# Trials at the binding face of a RelE-family toxin

One tryptophan stands out on the toxin surface studied here. It sits near the start of the chain, in a strand, and it is the only aromatic residue in a site otherwise made of leucines, valines and charged side chains. The target is a bacterial toxin of the RelE family, a group best known for cutting messenger RNA.

Target sequence: MRIKWLRQALLDLDEVESYIARDNPVAAIGVVTKIVKMVSVLEKQPGLGRPGRVPGSKELVIPDTPFIVPYRVKDGLVQVLRVYHTSRRWPDNI

That tryptophan is W5. Around it lie basic residues (R2, K4, R7), a greasy helical patch (L10, L11, L13, V32, V36) and two acids, D14 and E17. A binder therefore meets both charges and a good deal of hydrophobic surface.

The binder is an antibody Fv, with a heavy-chain domain (VH) and a light-chain domain (VL). Residues are numbered sequentially along each chain, not by an antibody scheme.

Starting binder, VH then VL: VH: EVQLVESGGGLVQPGGSLRLSCAASGFSIRKPEIHWVRQAPGKGLEWVASIFGNSIIISYADSVKGRFTISADTSKNTAYLQMNSLRAEDTAVYYCARDGRKTVGGKSTTVIEYWGQGTLVTVSS VL: DIQMTQSPSSLSASVGDRVTITCRASQSIDDYLAWYQQKPGKAPKLLIYSASNLQSGVPSRFSGSRSGTDFTLTISSLQPEDFATYYCQQDEYDPLTFGQGTKVEIK

Modelled complex:
Amino acid sequence: MRIKWLRQALLDLDEVESYIARDNPVAAIGVVTKIVKMVSVLEKQPGLGRPGRVPGSKELVIPDTPFIVPYRVKDGLVQVLRVYHTSRRWPDNI
Amino acid sequence: EVQLVESGGGLVQPGGSLRLSCAASGFSIRKPEIHWVRQAPGKGLEWVASIFGNSIIISYADSVKGRFTISADTSKNTAYLQMNSLRAEDTAVYYCARDGRKTVGGKSTTVIEYWGQGTLVTVSS
Amino acid sequence: DIQMTQSPSSLSASVGDRVTITCRASQSIDDYLAWYQQKPGKAPKLLIYSASNLQSGVPSRFSGSRSGTDFTLTISSLQPEDFATYYCQQDEYDPLTFGQGTKVEIK
């Protein structure tokens, strides 16, 4: 099943990199690379995430990071919706 | 100011190869998403490939997957499109383009905003 | 893949005319639609982003709107420099897709 990064998810990923890079540029690349690698697993295991906050969505928890990746399976695709920091308040609608 | 200049187009036989370059100025190619978009003579625009986050995410159109490779060299501030196994239907003007950031309702978004002038690739026997 | 269907494929109009071009997405793309103007031998130029937001430096006679999956570009009073081909483009889903284009010609 192919993976599609929605526009807002790409923007979130860029913001994660920029935020961490202020203090530690090497760690920023490492964290973003880990997120993308973990999301790539959904290609073969689209059911891996836990049930999401929004009906019809799932959440992939990124090990050893504070990040969660909401996604959904729609139109034969794994659609990556956002990249959230676990300590932030989530919107009621994604 | 933001500029994108494509080069490397030309005449090539079917099955041949070309490498297109997109020299950027006025910004670093490290951050924004860079696209290749092509336009066959007298036809519409077709997206070809994208590179995001200094090669973190790379995407290709199905028509070029396995034959074309997008890459970037941040030290030269240049993006590339390596085109292998070229076919007659690859004949087009190839544009390099960059996302711009916008604010809509107080939130950040992007759109393809900046375009080069294009470089012509002709695949003919 | 999301198909973007533009209509009409071409039109003829006079300076001062109101021109309307439509673009229909084959599925929901929210507001992730842009409009571009292209003149012969030139790169596309961004006019409208996020369906209805005017790009900086674009004249206010250009406007965009959305109703569901139907999007409209309007030129309220056509000027000589507006004779060009217009493309819509969605960027919600890969592959990014363009409409077929609408050529606006002098009557």
């Amino acid at each position: 099943m192919r993976i599609k990064w929605l526009r807002q998810a790409l923007l979130d990923l860029d913001e994660v990199e920029s935020y961490i890079a202020r203090d530690n540029p090497v760690a920023a690349i490492g964290v973003v690379t880990k997120i993308v690698k973990m999301v790539s697993v959904l290609e073969k295991q689209p059911g891996l995430g836990r049930p999401g906050r929004v009906p019809g969505s799932k959440e992939l928890v990124i090990p050893d990071t504070p990040f969660i990746v909401p996604y959904r399976v729609k139109d034969g695709l794994v659609q990556v919706l956002r990249v959230y920091h676990t300590s932030r308040r989530w919107p009621d609608n994604i | 100011e933001v500029q994108l200049v494509e080069s490397g187009g030309g005449l090539v036989q079917p099955g041949g190869s070309l490498r297109l370059s997109c020299a950027a100025s006025g910004f670093s190619i490290r951050k924004p998403e860079i696209h290749w978009v092509r336009q066959a003579p007298g036809k519409g625009l077709e997206w070809v490939a994208s590179i995001f986050g200094n090669s973190i995410i790379i995407s290709y159109a199905d028509s070029v997957k396995g034959r074309f490779t997008i890459s970037a060299d941040t030290s030269k501030n240049t993006a590339y499109l390596q085109m292998n196994s070229l076919r007659a239907e690859d004949t087009a003007v190839y544009y390099c383009a960059r996302d711009g950031r916008k604010t809509v309702g107080g939130k950040s978004t992007t759109v393809i905003e900046y375009w080069g002038q294009g470089t012509l690739v002709t695949v003919s026997s | 893949d999301i198909q973007m269907t533009q209509s009409p494929s071409s039109l003829s109009a006079s300076v001062g005319d109101r021109v309307t071009i439509t673009c229909r997405a084959s599925q929901s793309i929210d507001d992730y639609l842009a409009w571009y103007q292209q003149k012969p031998g030139k790169a596309p130029k961004l006019l409208i982003y996020s369906a209805s937001n005017l790009q900086s430096g674009v004249p206010s006679r250009f406007s965009g709107s959305r109703s569901g999956t139907d999007f409209t570009l309007t030129i309220s009073s056509l000027q000589p420099e507006d004779f060009a081909t217009y493309y819509c483009q969605q960027d919600e889903y890969d592959p990014l897709t363009f409409g077929q284009g609408t050529k606006v010609e002098i009557k």

Nothing here is measured: the structures are modelled, and each effect on binding is a computed judgment, drawn from how a structure prediction model scored the interface. Each trial alters the incumbent, the best design so far. The starting binder is the first incumbent, and the model does not settle on a trustworthy placement for it, so its contacts cannot be read.

## CDR-H3 and CDR-H2 of the heavy chain

Trial 1 is R101T in VH. R101 sits in CDR-H3, and with the incumbent's placement unsettled, its partners are unknown. The replacement trades a long, positively charged side chain for a short, neutral, polar one. Here's my read on R101T: probably a loss in affinity. The incumbent stays. The new pose is no clearer, so the contacts explain nothing directly; losing a positive charge near a site that contains acids is one possible reason.

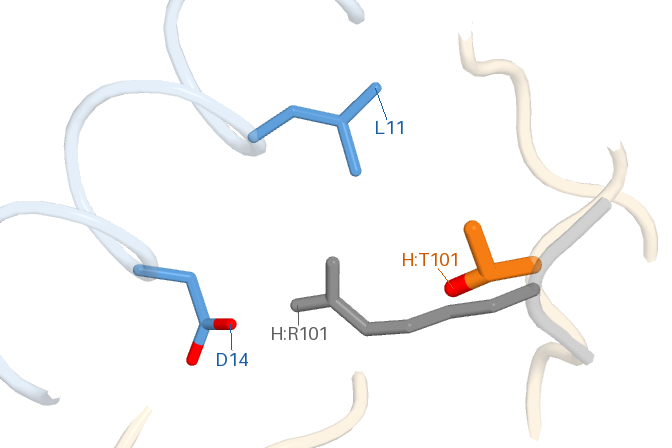
R101T in VH, with the old side chain in gray, the new one in orange and target residues L11 and D14 in blue. Only one of the repeated predictions is pictured each time, with dashes for its possible hydrogen bonds; the text counts only contacts that most of the models share.

Trial 2 is R101E in VH, at the same CDR-H3 position and against the same incumbent, so the old contacts are again unknown. This replacement reverses the charge. In silico, R101E should lower affinity for the target, and the incumbent stays. No reliable contacts appear for E101 either. The likely problem is charge: a glutamate cannot pair with the target's acids and would be repelled by them if close.

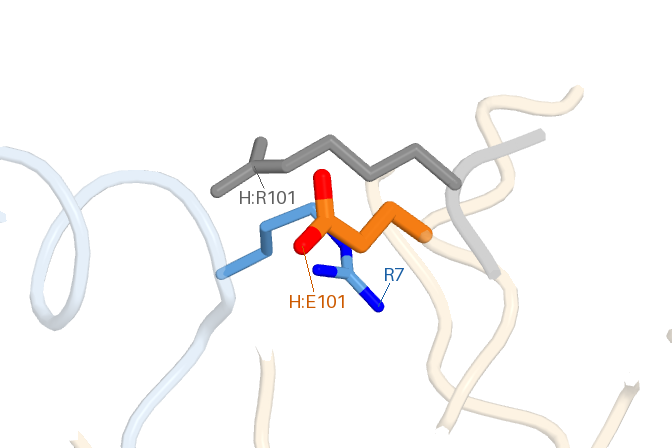
R101E in VH, with the old binder laid onto the new pose and target residue R7 drawn.

Trial 3 is R101Y in VH. The arginine, its contacts still unresolved, gives way to a large aromatic side chain with no charge. On this prediction, R101Y would make binding weaker, and the incumbent is kept. The pose remains uncertain. Size alone does not seem to replace what arginine offers, which again fits a role for positive charge, though only as an inference.

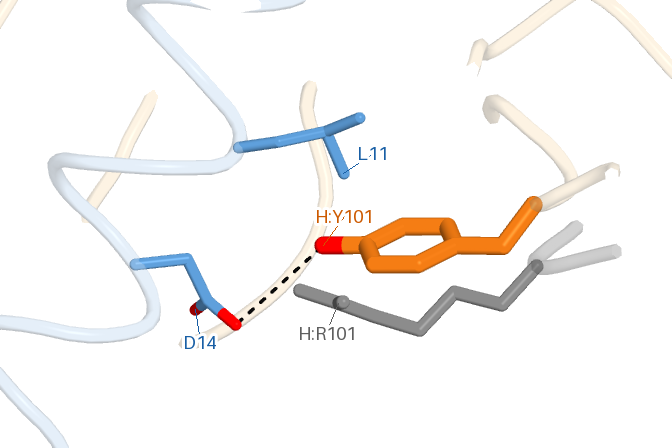
R101Y in VH, with target residues L11 and D14 drawn.

Trial 4 moves to CDR-H2 with F52W in VH. F52 also has no readable contacts in the incumbent. The replacement keeps an aromatic ring system but makes it larger. F52W in the binder: likely a better binder than the starting design, so it becomes the incumbent. W52 now has a clear modelled position, resting against the target's L10, L13, D14 and V32. A broad aromatic surface suits the greasy part of that patch, a plausible reason for the gain, but with no trusted earlier pose there is no before-and-after comparison.

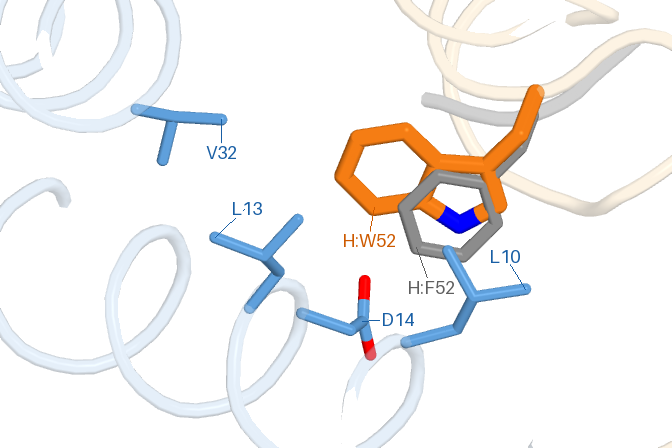
F52W in VH, with target residues L10, L13, D14 and V32 drawn.

## CDR-L1 and CDR-H2

Trial 5 is Y32V in VL. Y32 belongs to CDR-L1 and makes no lasting contact with the target in the incumbent. Valine is smaller, and it lacks both the ring and the hydroxyl. If I had to sum up the predicted effect of Y32V in a word, it'd be neutral; the incumbent carries on. V32 only grazes the target's R7. With so little contact before or after, there is little for the exchange to gain or lose.

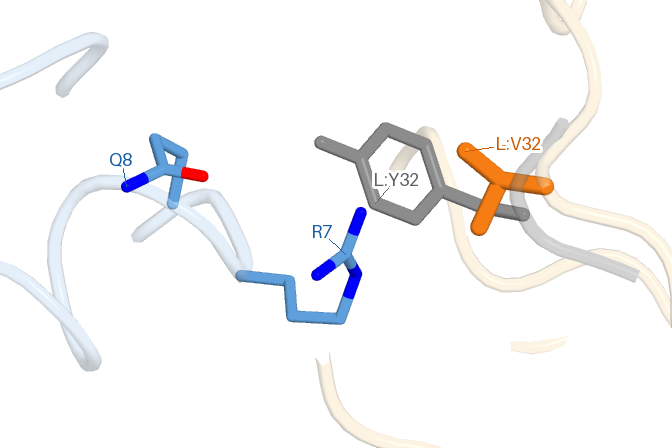
Y32V in VL, with target residues R7 and Q8 drawn.

Trial 6 is Y32T in VL, made from the same incumbent, in which Y32 has no steady partner on the target. Threonine is also small, but it keeps a hydroxyl. Here's my read on Y32T: probably no real difference in affinity. The incumbent is unchanged. T32 finds no lasting target contact either, consistent with a position that contributes little in this particular pose.

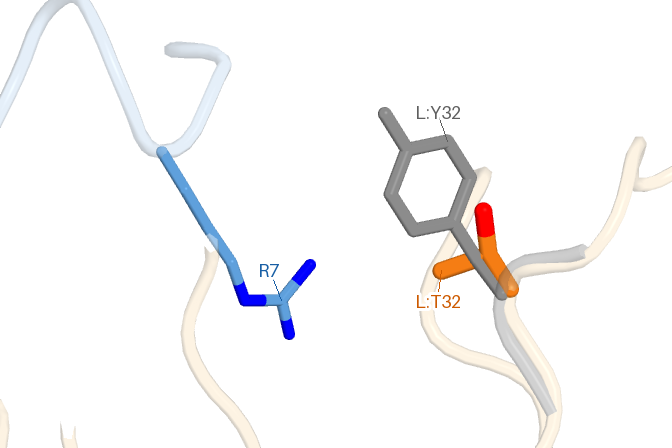
Y32T in VL, with the old binder laid onto the new pose and target residue R7 drawn.

Trial 7 is I57G in VH. I57, in CDR-H2, lies against the target's W5 and V36. Glycine removes the side chain altogether. In silico, I57G should lower affinity for the target by a large margin, and the incumbent stays. The model no longer gives a dependable placement, so no contacts can be read for G57. The probable reason is the loss of a hydrophobic side chain that had been covering hydrophobic target surface.

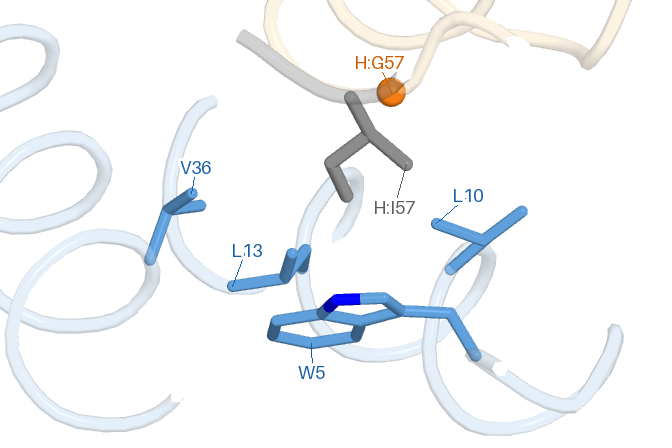
I57G in VH, with target residues W5, L10, L13 and V36 drawn.

## CDR-L3 and CDR-L1 of the light chain

Trial 8 is D91N in VL. D91 sits in CDR-L3, where its backbone hydrogen-bonds to the target's R7 and the residue also lies against that arginine. Asparagine is close in size but carries no charge. On this prediction, D91N would make binding much stronger, so it joins F52W in a new incumbent. N91 hydrogen-bonds to R7. Nearby in VL, E92 gains a backbone-to-backbone hydrogen bond with R7, Y93 settles on K4, and the backbone of D94 hydrogen-bonds to K4; in VH, W52 loses its contact with L10. Removing a negative charge beside an arginine is not an obvious improvement, and the contacts do not settle why it helps. The neighbors' new contacts may be part of the answer.

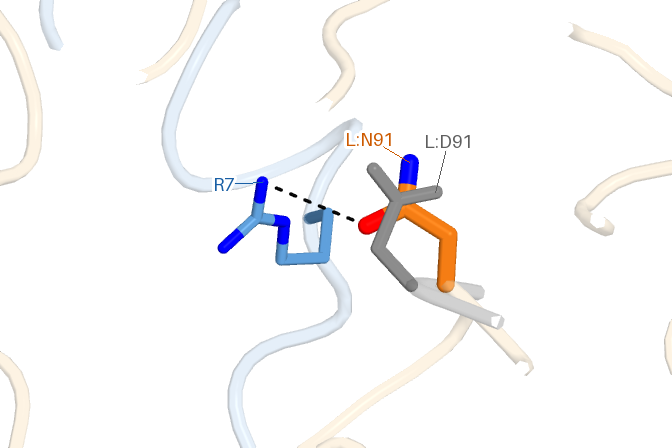
D91N in VL, with target residue R7 drawn.

Trial 9 is Y32I in VL. In this incumbent, Y32 of CDR-L1 lightly touches the target's Q8. Isoleucine is greasy and has no hydroxyl or ring. Y32I in the binder: likely a far poorer binder than the incumbent, which therefore stays. I32 has no steady target contact. VL also loses the E92 bond with R7 and the Y93 contact with K4, while D1 gains a salt bridge with R2 and D94 comes to rest on K4. A purely hydrophobic side chain suits a polar neighbor such as Q8 poorly, but that light touch alone hardly accounts for so large a predicted drop.

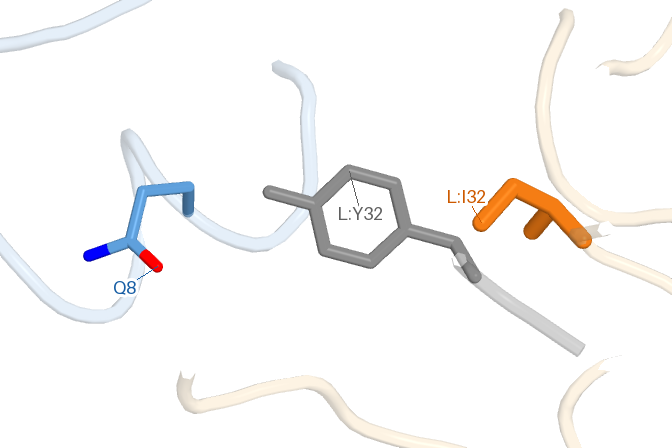
Y32I in VL, with target residue Q8 drawn.

Trial 10 is P95G in VL. P95, in CDR-L3, makes slight contact with the target's K4. Glycine takes away the proline ring and allows a more flexible backbone. If I had to sum up P95G in a word, it'd be neutral, as predicted, and the incumbent remains. G95 keeps no steady contact. Elsewhere, D1 of VL forms a salt bridge with K4, the backbone of D94 bonds to that of W5, and T110 of VH hydrogen-bonds to R7 where it had rested against it. P95 had little contact to lose, which may be why its removal costs nothing visible.

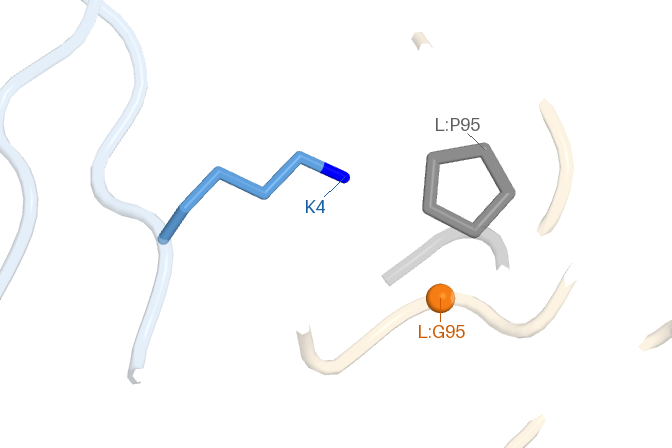
P95G in VL, with target residue K4 drawn.

## CDR-H2 and CDR-H3 side by side

Trial 11 is I57V in VH. I57 of CDR-H2 covers the target's W5 and V36, and valine is a slightly smaller side chain of the same hydrophobic kind. Here's my read on I57V: probably no real difference in affinity. The incumbent stays. V57 shifts to L10, and W52 loses V32. Valine still offers a greasy surface, which probably explains why the change is tolerated.

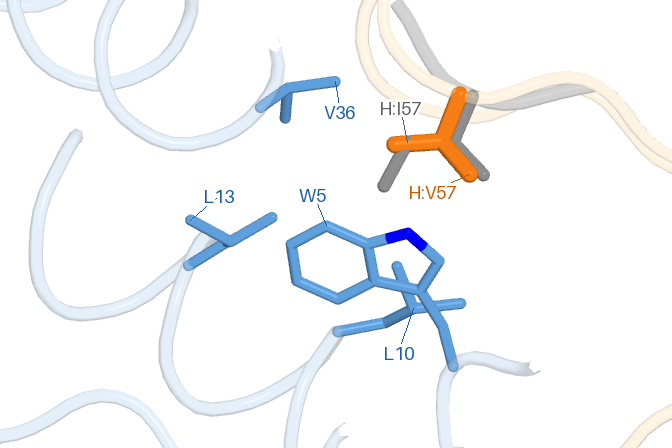
I57V in VH, with target residues W5, L10, L13 and V36 drawn.

Trial 12 is K107R in VH. K107, in CDR-H3, rests on the target's Q8, and arginine preserves its positive charge. In silico, K107R should not alter affinity for the target, and the incumbent is retained. R107 ends up near the target's R82, an unfavorable pairing of like charges, and K31 of VH loses its salt bridge with E17. Neither change shows in the predicted outcome; keeping the charge may limit the effect.

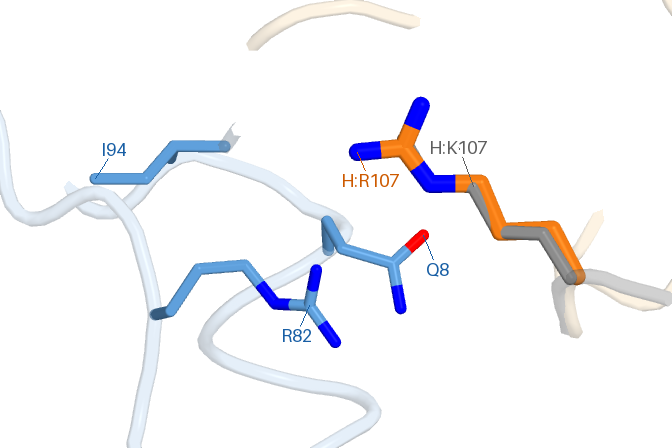
K107R in VH, with target residues Q8, R82 and I94 drawn.

Trial 13 is S108T in VH. The backbone of S108, in CDR-H3, hydrogen-bonds to the target's Q8. Threonine adds a methyl group and keeps the hydroxyl. On this prediction, S108T would make binding no different, so the incumbent holds. T108 makes only slight contact with Q8 and L11. K31 loses its links to E17 and S18, while W52 trades L13 for L10 and L11, and I56 gains I29. These gains and losses may offset one another.

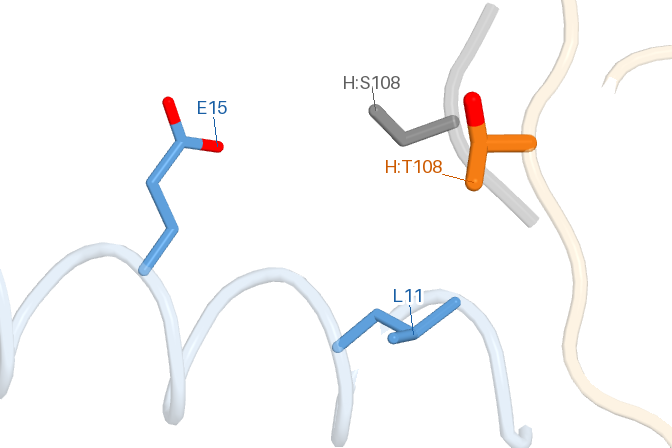
S108T in VH, with target residues L11 and E15 drawn.

Trial 14 is W52F in VH, which restores the starting residue in CDR-H2. W52 currently covers the target's L13, D14 and V32. W52F in the binder: likely on par with the incumbent, which stays. F52 rests on L10, L13 and D14. Phenylalanine is smaller but still aromatic and hydrophobic, which seems to be enough in this context, even though tryptophan was predicted better in the starting design.

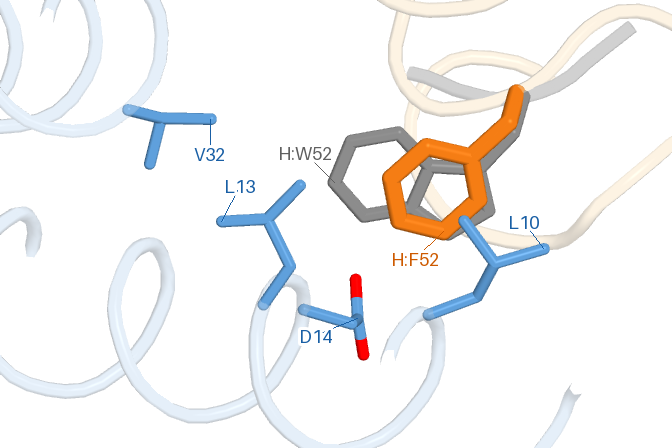
W52F in VH, with target residues L10, L13, D14 and V32 drawn.

Trial 15 is V111A in VH. V111, in CDR-H3, just grazes the target's R7, and alanine trims it to a single methyl group. If I had to sum up V111A in a word, it'd be better, by a large predicted margin, and it becomes the incumbent. A111 has no steady target contact. Around it, W52 regains L10, D1 of VL forms a salt bridge with R2, and Y32 of VL settles on R7; T110 loses its contact with R7, and N91 its earlier hydrogen bond there. The smaller side chain may leave room for neighbors to settle, but the contacts do not prove it.

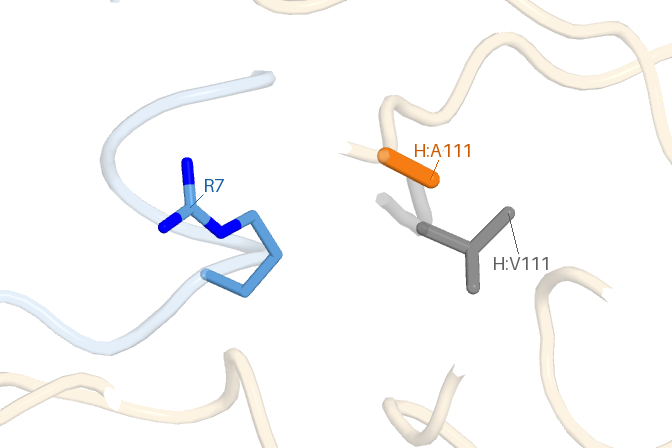
V111A in VH, with target residue R7 drawn.

## The final complex

The last incumbent is the best design overall. It carries F52W and V111A in VH and D91N in VL, and it is predicted to bind far better than the start, with a confidently modelled interface.

Final binder, VH then VL: VH: EVQLVESGGGLVQPGGSLRLSCAASGFSIRKPEIHWVRQAPGKGLEWVASIWGNSIIISYADSVKGRFTISADTSKNTAYLQMNSLRAEDTAVYYCARDGRKTVGGKSTTAIEYWGQGTLVTVSS VL: DIQMTQSPSSLSASVGDRVTITCRASQSIDDYLAWYQQKPGKAPKLLIYSASNLQSGVPSRFSGSRSGTDFTLTISSLQPEDFATYYCQQNEYDPLTFGQGTKVEIK

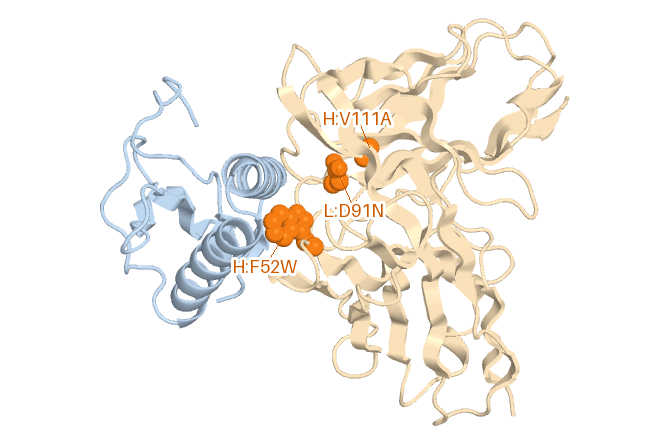
The whole final complex, target pale blue and binder pale orange, with the side chains that differ from the start as orange spheres.

## What this target wants from a binder

The predictions favor a hydrophobic core from CDR-H2. Position 52 of VH wants a large aromatic side chain over the target's L10, L13, D14 and V32; tryptophan and phenylalanine come out level in the later context. Position 57 wants a branched aliphatic side chain near W5 and V36: isoleucine and valine both serve, and glycine is the one to avoid.

At VH position 101, arginine is favored. Threonine, glutamate and tyrosine are all predicted worse, and in the final model R101 forms a salt bridge with D14. K31 of VH also pairs with D14 and E17, although trials that lose its E17 contact come out neutral.

The basic side of the site calls for acidic and polar partners. In the final model, E33 of VH pairs with R7, D62 of VH and D1 of VL pair with R2, and D94 of VL pairs with K4. None of these four was varied, so their importance is inferred. More negative charge is not always better, since asparagine is strongly favored over aspartate at VL position 91.

Tyrosine is the safer choice at VL position 32, where it reaches R7 and Q8 in the final model. Isoleucine is predicted much worse there, while valine and threonine were neutral only in an earlier context. At VH position 111, small is favored: alanine over valine, for reasons the contacts leave open.